# Varying a nanobody against an Algoriphagus acyl carrier protein

Target, acyl carrier protein from Algoriphagus: MDDTVQTTKEKILETIIGILKKQKRFKDFEITGKTHLDRDLKMNAVEIAKFARGMEVSFGIQITSNTMVFLRDMESLVFYIDTQIFKKITQV

Starting nanobody, numbered sequentially along the chain: DVQLVESGGGLVQPGGSLRLSCAASGDTSGILVMGWYRQAPGKQRELVATISWSGNTKYADSVKGRFTISRDNAKNTVYLQMNSLRPEDTAVYYCNAISLVSLPLLLDYWGQGTLVTVSS

Co-folded model of the target and the binder:
Amino acid sequence: MDDTVQTTKEKILETIIGILKKQKRFKDFEITGKTHLDRDLKMNAVEIAKFARGMEVSFGIQITSNTMVFLRDMESLVFYIDTQIFKKITQV
Amino acid sequence: DVQLVESGGGLVQPGGSLRLSCAASGDTSGILVMGWYRQAPGKQRELVATISWSGNTKYADSVKGRFTISRDNAKNTVYLQMNSLRPEDTAVYYCNAISLVSLPLLLDYWGQGTLVTVSS
């Protein structure tokens, strides 16, 4: 089987990287699913809030400040975004 | 563009089992949720079960404990294992996929349906 099609995980990841890179400081960073918000990007509270707001607007979901404390890398955010979209679509 | 093809429907006696399959093809990279809906004659289409690509599930109360949804992300295929079938499960079962096309745009895709008849 030839799996040349981009996965759903990769599509969500690409999207949130784009949102993050709207902040000038991160524009030229190499960001992957394994990139940590604190360890690798050294994001401060303002930068985290802007990123969370960008994701809320782009995906039509709510993201609490407590959520951003617990989700420390891009891949964790991808799974969280998936869960929130699923809840929105299915109204759980 | 996504195409959905259902299979596995048929005639079964009460208490029996069937396994439905739905294969997605085309531009499947953005498929977030796949699931099954059903419509009996004269009734509205209703949710049976849904599953996200990461494994979150939701079931209609009427099928909990009897039906199981699963998903093979590598094949973009969703399965519905239907056990302990009852006459009231008789319906056309439709596969549904919800795809992220461009934010915030989500598009629904539907299959043509597969008939399940539960009859003594």
């Amino acid at each position: 089987m030839d799996d040349t099609v981009q996965t759903t995980k990769e599509k969500i990841l690409e999207t949130i990287i784009g949102i993050l890179k709207k902040q000038k400081r991160f524009k030229d960073f190499e960001i992957t699913g394994k990139t940590h918000l604190d360890r690798d990007l050294k994001m401060n509270a303002v930068e985290i809030a802007k990123f969370a707001r960008g994701m809320e607007v782009s995906f039509g979901i709510q993201i609490t400040s407590n959520t951003m404390v617990f989700l420390r890398d891009m891949e964790s955010l991808v799974f969280y975004i998936d869960t929130q979209i699923f809840k929105k679509i299915t109204q759980v | 563009d996504v195409q959905l093809v259902e299979s596995g429907g048929g005639l079964v006696q009460p208490g029996g089992s069937l396994r439905l399959s739905c294969a997605a093809s085309g531009d499947t990279s953005g498929i977030l949720v796949m699931g099954w809906y059903r419509q009996a004659p004269g009734k509205q289409r209703e949710l049976v079960a849904t599953i996200s690509w990461s494994g979150n599930t939701k079931y209609a109360d009427s099928v909990k404990g009897r039906f199981t949804i699963s998903r093979d992300n590598a094949k973009n295929t969703v399965y519905l294992q239907m056990n302990s079938l009852r006459p009231e499960d008789t319906a056309v079962y439709y596969c549904n996929a919800i795809s992220l096309v461009s934010l915030p745009l989500l598009l629904d895709y539907w299959g043509q349906g597969t008939l399940v008849t539960v009859s003594s």

All structures here were modeled, so every binding effect is a prediction rather than a measurement.

## 1. Positions 54, 100 and 104

Compared with the starting design, the binder carrying S to N at position 54, L to Y at 100 and P to G at 104 showed a large loss of predicted affinity. No reliable complex emerged. The original S54 had hydrogen-bonded to target D82, and the L100 backbone to target K11, while P104 only grazed target S58. No single mutation could be blamed.

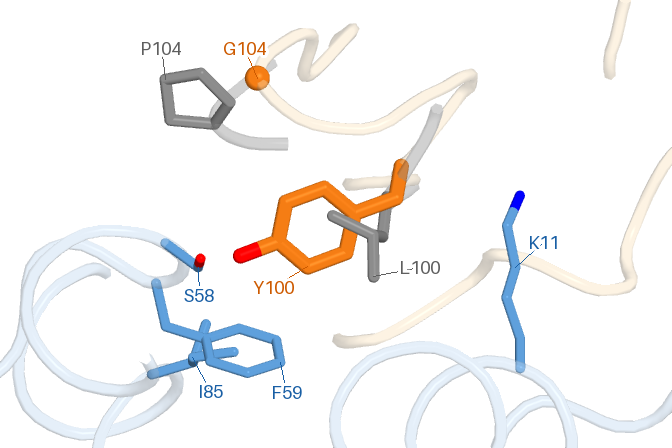
L100Y and P104G near target K11, S58, F59 and I85, with the variant laid onto the earlier pose (old side chains gray, new ones orange, target residues blue). Dashes in these pictures mark polar contacts in a single prediction; only those that persist from model to model count as bonds in the text.

## 2. Positions 28, 29 and 32

For T to S at position 28, S to Y at 29 and L to Q at 32, the computed binding was far weaker, with no credible placement. In CDR1, T28 had been peripheral, but S29 had made backbone hydrogen bonds with target T8, and L32 had rested against target I12 and I85. Tyrosine may have crowded the backbone pairing, and glutamine probably suited the isoleucines poorly.

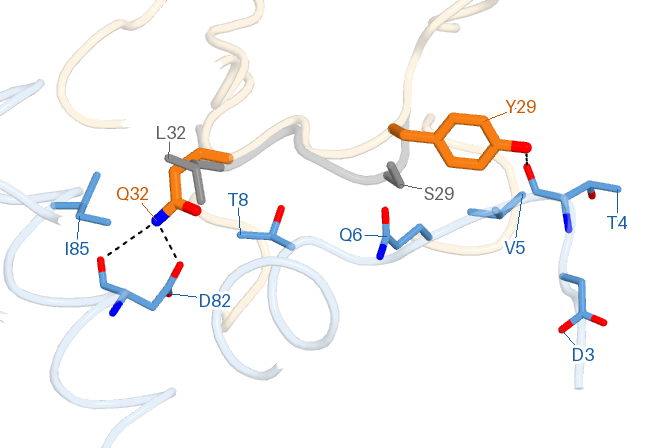
S29Y and L32Q with target Q6, T8, I85 and nearby residues.

## 3. Positions 51, 56 and 103

The predicted effect of I to V at position 51, N to L at 56 and L to G at 103 was favorable, and this variant became the current lead. Position 51 stayed marginal. L56 traded a hydrogen bond to target T83 for nonpolar contact with it and still met target F86, plausibly a better match for that aromatic surface. G103 gave up the leucine's packing against target T15, S58 and F59, while binder L100 settled against target K11 and I12. Binder S52 and K58 lost hydrogen bonds, yet the set as a whole came out ahead.

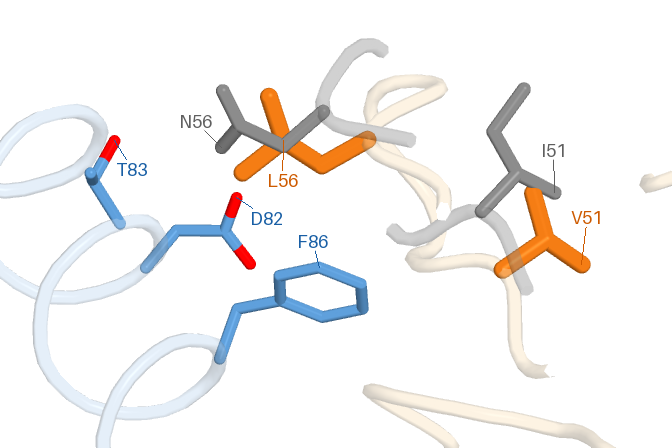
N56L and I51V with target D82, T83 and F86.

## 4. Position 106

Changing L to I at position 106 did not appreciably move predicted binding, and leucine was kept. It had only skimmed target F59 and I85, and isoleucine skimmed F59 alone, so little seemed to be at stake.

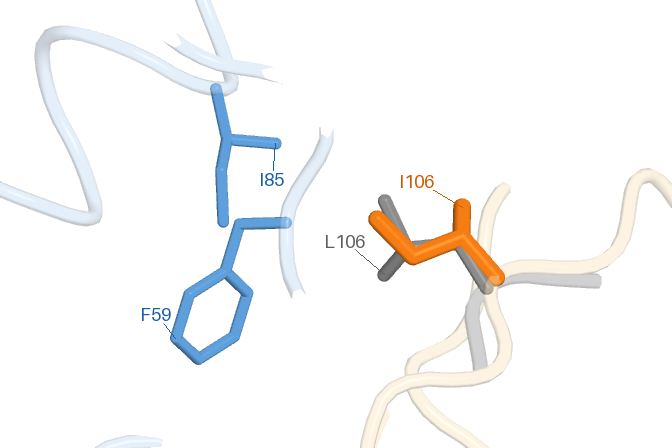
L106I beside target F59 and I85.

## 5. Positions 29 and 53

The mutant with S to K at position 29 and W to D at 53 looked like a long step backward in the modeling, which found no dependable binding mode. Binder W53 had covered target V5, T8, K9, I12 and F79 and hydrogen-bonded to D82. Aspartate would strip away that cover and set a negative charge near D82. Lysine might also have been unwelcome beside target K11, a hydrogen-bond partner of S29.

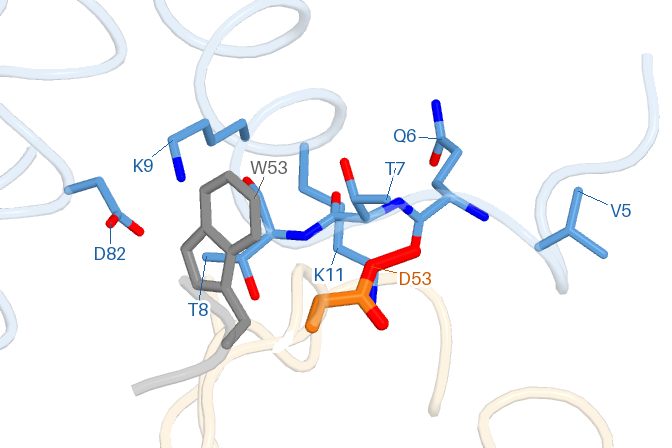
W53D with target T8, K9, D82 and nearby residues.

## 6. Positions 56, 58 and 104

Checked in silico, L to V at position 56, K to L at 58 and P to L at 104 amounted to a severe downgrade, without a convincing complex. Binder L56 and K58 had both leaned on target F86, with K58 extending to T90 and V92, and binder P104 had met target S58. Shorter side chains at 56 and 58 may have uncovered F86, though the proline's loss could also have mattered.

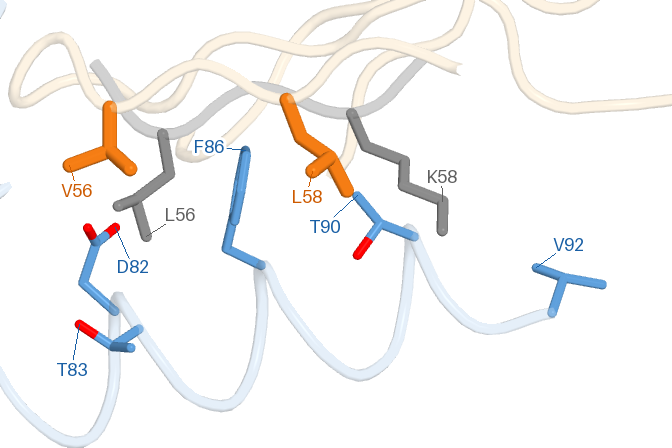
K58L and L56V with target D82, T83, F86, T90 and V92.

## 7. Positions 33 and 58

Against the current lead, V to R at position 33 with K to T at 58 brought a steep drop in predicted affinity and no trustworthy pose. Binder V33 had nestled against target F86 and I89, where a long, charged arginine would probably fit badly. Threonine was also unlikely to match the lysine's reach along the target's last helix.

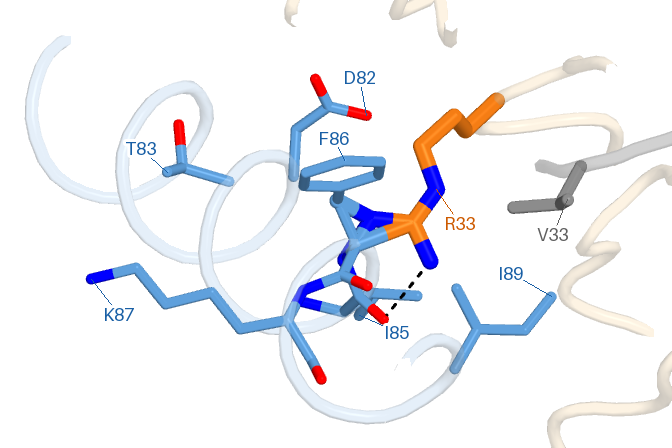
V33R with target I85, F86, I89 and nearby residues.

## 8. Position 57

For T to I at position 57, the computed binding was tighter, and the mutation was carried forward. Both side chains merely brushed target F86, so the contacts did not explain the gain.

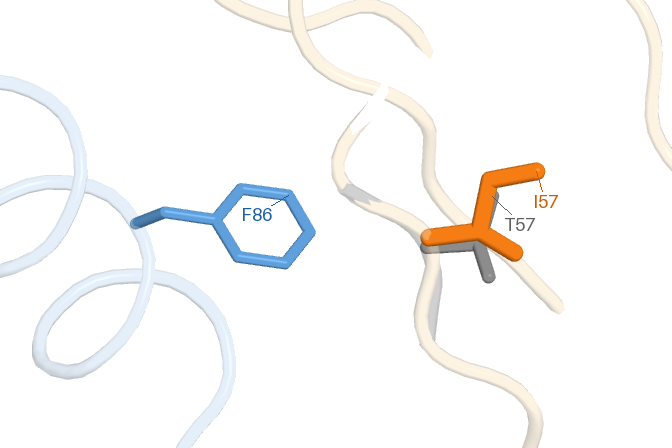
T57I beside target F86.

## 9. Position 51

The predicted effect of V to F at position 51 was unfavorable, and valine stayed. The ring remained marginal to target F86, and elsewhere binder I31 and L100 actually gained contacts with target T8 and F59. The cost may have come from extra bulk within the nanobody itself.

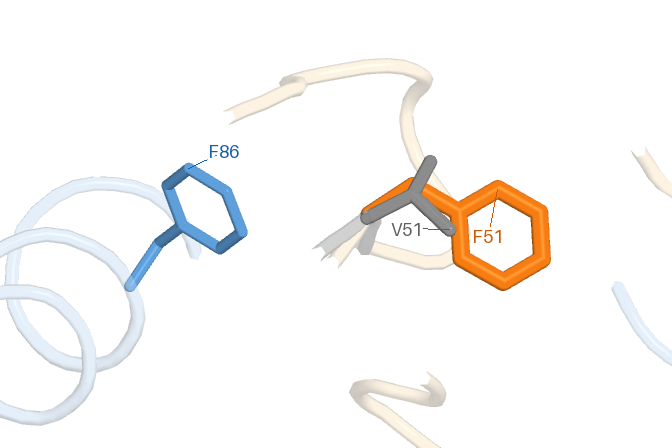
V51F beside target F86.

## 10. Positions 32, 51 and 98

Combining L to V at position 32, V to L at 51 and I to L at 98 badly impaired predicted binding, leaving the binder without a settled placement. L32 had contacted target I12 and I85, and I98 had contacted target I89, while V51 was peripheral. All remained hydrophobic, which pointed to shape as the problem without showing where.

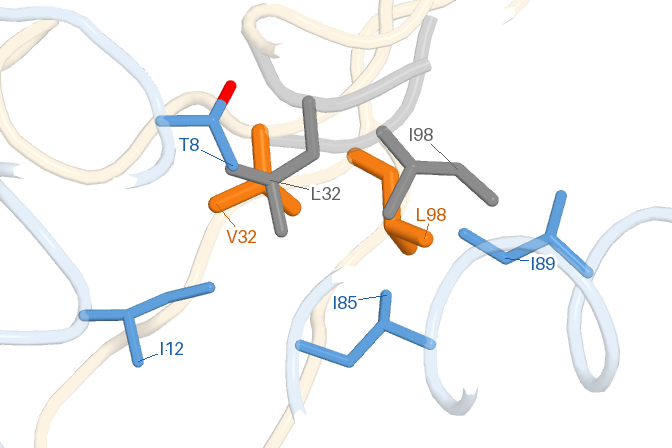
L32V and I98L with target T8, I12, I85 and I89.

## 11. Position 106

The mutant with L to Y at position 106 looked like a wash in the modeling and was not kept. Where leucine had made glancing contact, tyrosine lay against target I85 and hydrogen-bonded to the backbone of target F59. Binder S52 also regained its bond to target D82. However, binder D27 lost a salt bridge and S29 a hydrogen bond, both to target K11, perhaps canceling the gains.

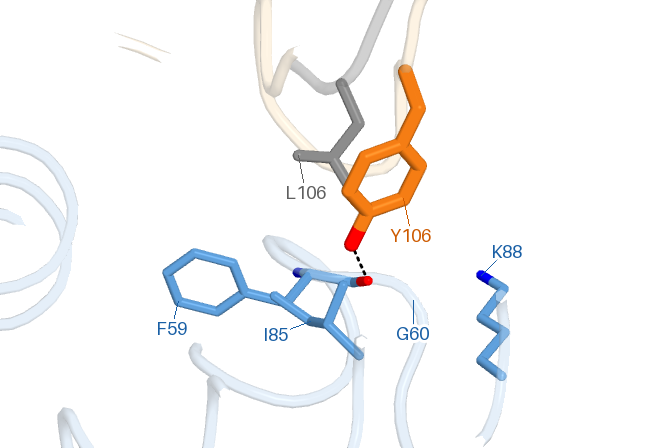
L106Y with target F59, G60, I85 and K88.

## 12. Positions 32, 53 and 54

Checked in silico, L to V at position 32, W to F at 53 and S to A at 54 made an upgrade and became the current lead. V32 kept target I85 but released I12. F53 still covered target T8, K9, I12 and D82, exchanging V5 and F79 for V78, and A54 sat against target F79 and D82.

Positions 53 and 54 both gave up hydrogen bonds to D82, while binder S52 formed one. Nonpolar fit here apparently mattered more than keeping every polar contact. V32 had also appeared in variant 10, so it was evidently tolerable in at least some company.

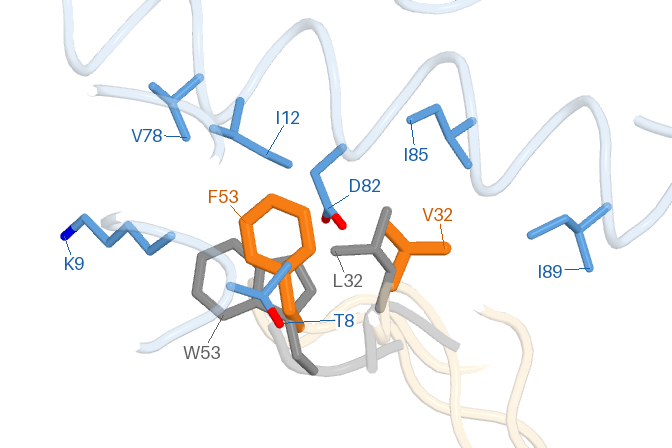
W53F and L32V with target T8, K9, I12, V78, D82, I85 and I89.

## 13. Positions 98, 104 and 107

Relative to the current lead, I to V at position 98, P to G at 104 and L to E at 107 lowered predicted affinity. V98 still met target I89, and neither residue at 107 engaged the target consistently. G104 gained a backbone hydrogen bond to target S58, but binder F53 and A54 lost contact with target V78 and D82, respectively. Replacing the rigid proline may have loosened CDR3.

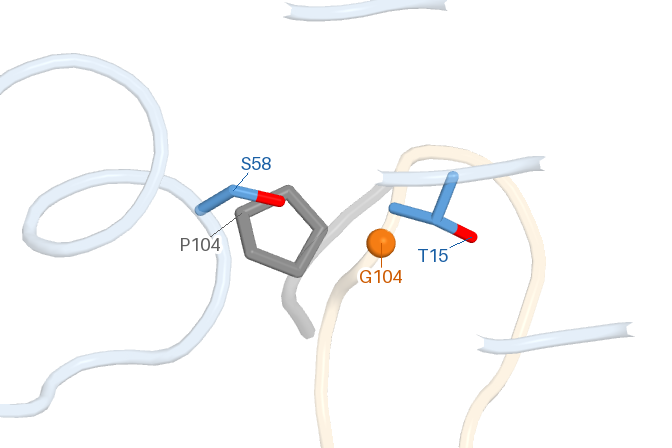
P104G with target T15 and S58, the old binder laid onto the new pose.

## 14. Positions 30 and 54

For G to S at position 30 and A to L at 54, the computed binding was tighter, and both were carried forward. S30 hydrogen-bonded to target K11, which glycine had only grazed. L54 kept alanine's contacts with target F79 and D82, reached K9 and V78, and added a backbone hydrogen bond to D82. Leucine appeared to fill spare room beside binder F53, although either mutation could have driven the gain.

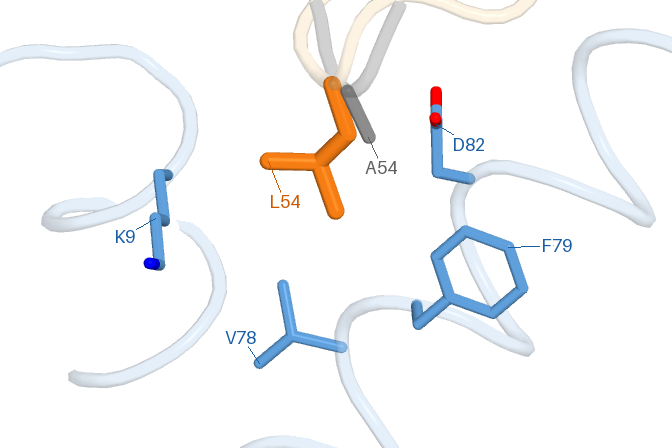
A54L with target K9, V78, F79 and D82.

## 15. Position 56

The predicted effect of L to I at position 56 was neutral, so leucine remained. Isoleucine preserved contact with target D82, T83 and F86 but lost F79, suggesting that either isomer covered the important part of this helix face.

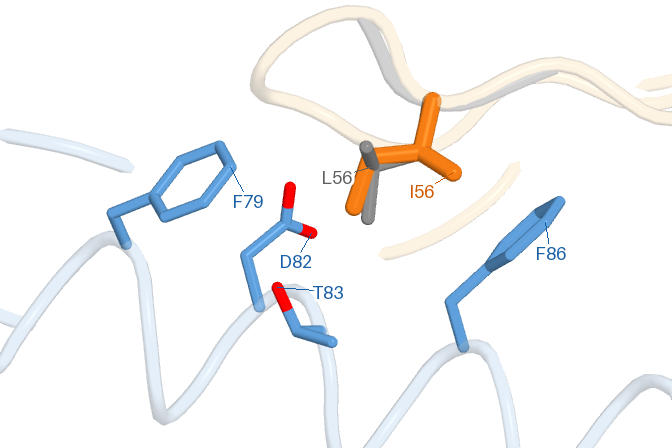
L56I with target F79, D82, T83 and F86.

## 16. Positions 53, 54 and 56

Introducing F to W at position 53, L to T at 54 and L to N at 56 sharply impaired predicted binding, and no reliable pose survived. The old side chains had formed a nonpolar cover running from target K9 and I12 across F79 to F86. W53 and N56 had both been accommodated in the starting design, so the trouble probably lay with T54 or with the combination.

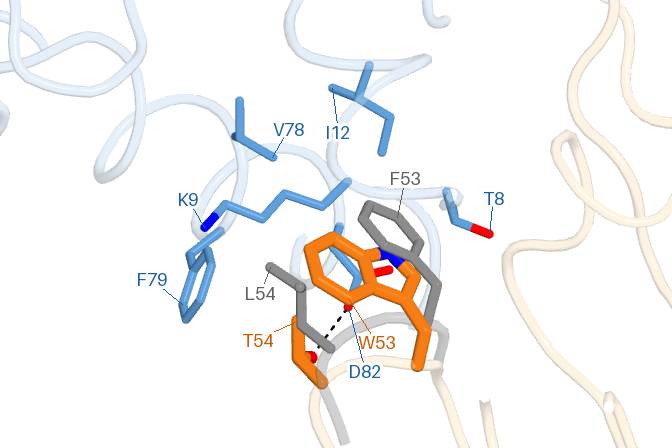
F53W and L54T with target T8, K9, I12, V78, F79 and D82.

## 17. Positions 51 and 104

The mutant with V to I at position 51 and P to G at 104 looked like a major setback in the modeling. Position 51 stayed peripheral, but G104 lost the proline's contact with target G60. The binder shifted, and its S29 lost contact with target Q6, T8 and K11. Every variant lacking P104 had fared worse, consistent with proline shaping the loop, although it was never mutated alone.

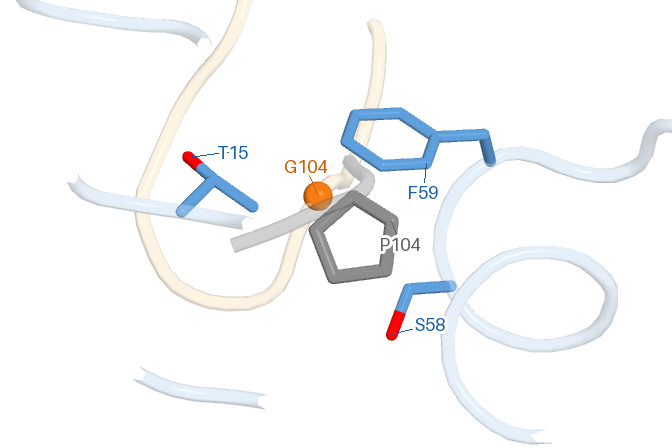
P104G with target T15, S58 and F59, the old binder laid onto the new pose.

## 18. Positions 100 and 106

Checked in silico, L to H at position 100 with L to E at 106 was a downgrade and was not kept. H100 stayed against target F59 and hydrogen-bonded to the backbone of target S58. E106 formed a salt bridge with target K88 but gave up the leucine's packing against K88 and I89, and binder P104 left target G60. The new polar bonds probably did not repay the lost nonpolar contact and the cost of shedding water.

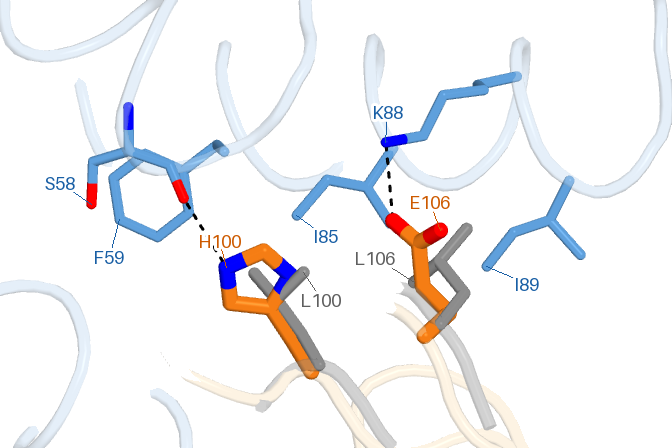
L106E and L100H with target S58, F59, I85, K88 and I89.

## What the target favored

The best design was variant 14, with a confidently modeled interface and far better predicted binding than the start: DVQLVESGGGLVQPGGSLRLSCAASGDTSSIVVMGWYRQAPGKQRELVATVSFLGLIKYADSVKGRFTISRDNAKNTVYLQMNSLRPEDTAVYYCNAISLVSGPLLLDYWGQGTLVTVSS

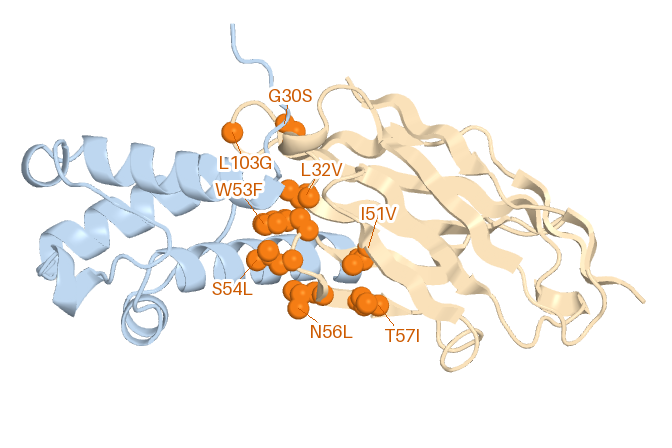
The final complex, with the target pale blue, the binder pale orange and side chains that differ from the start as orange spheres.

The predictions favored a largely nonpolar CDR2 face: an aromatic residue at binder position 53 over target T8, K9 and I12, leucine at 54 against V78 and F79, and leucine or isoleucine at 56 against T83 and F86. Binder V32, V33, K58 and I98 extended the cover across target I85, F86, I89 and T90. Valine at 51 and isoleucine at 57 were preferred despite little direct contact.

Polar anchors came from small residues and backbone, with binder S29 and I31 bonding to target T8, S30 to K11 and S52 to D82. In CDR3, the models favored keeping L100 against target F59 and P104 near G60, while position 106 tolerated leucine, isoleucine or tyrosine.

The changes to avoid, mostly inferred from combined mutations, were charges at 33 or 53, large side chains at 29 or 51, shortening K58, replacing P104, and trading nonpolar cover for an extra hydrogen bond or salt bridge.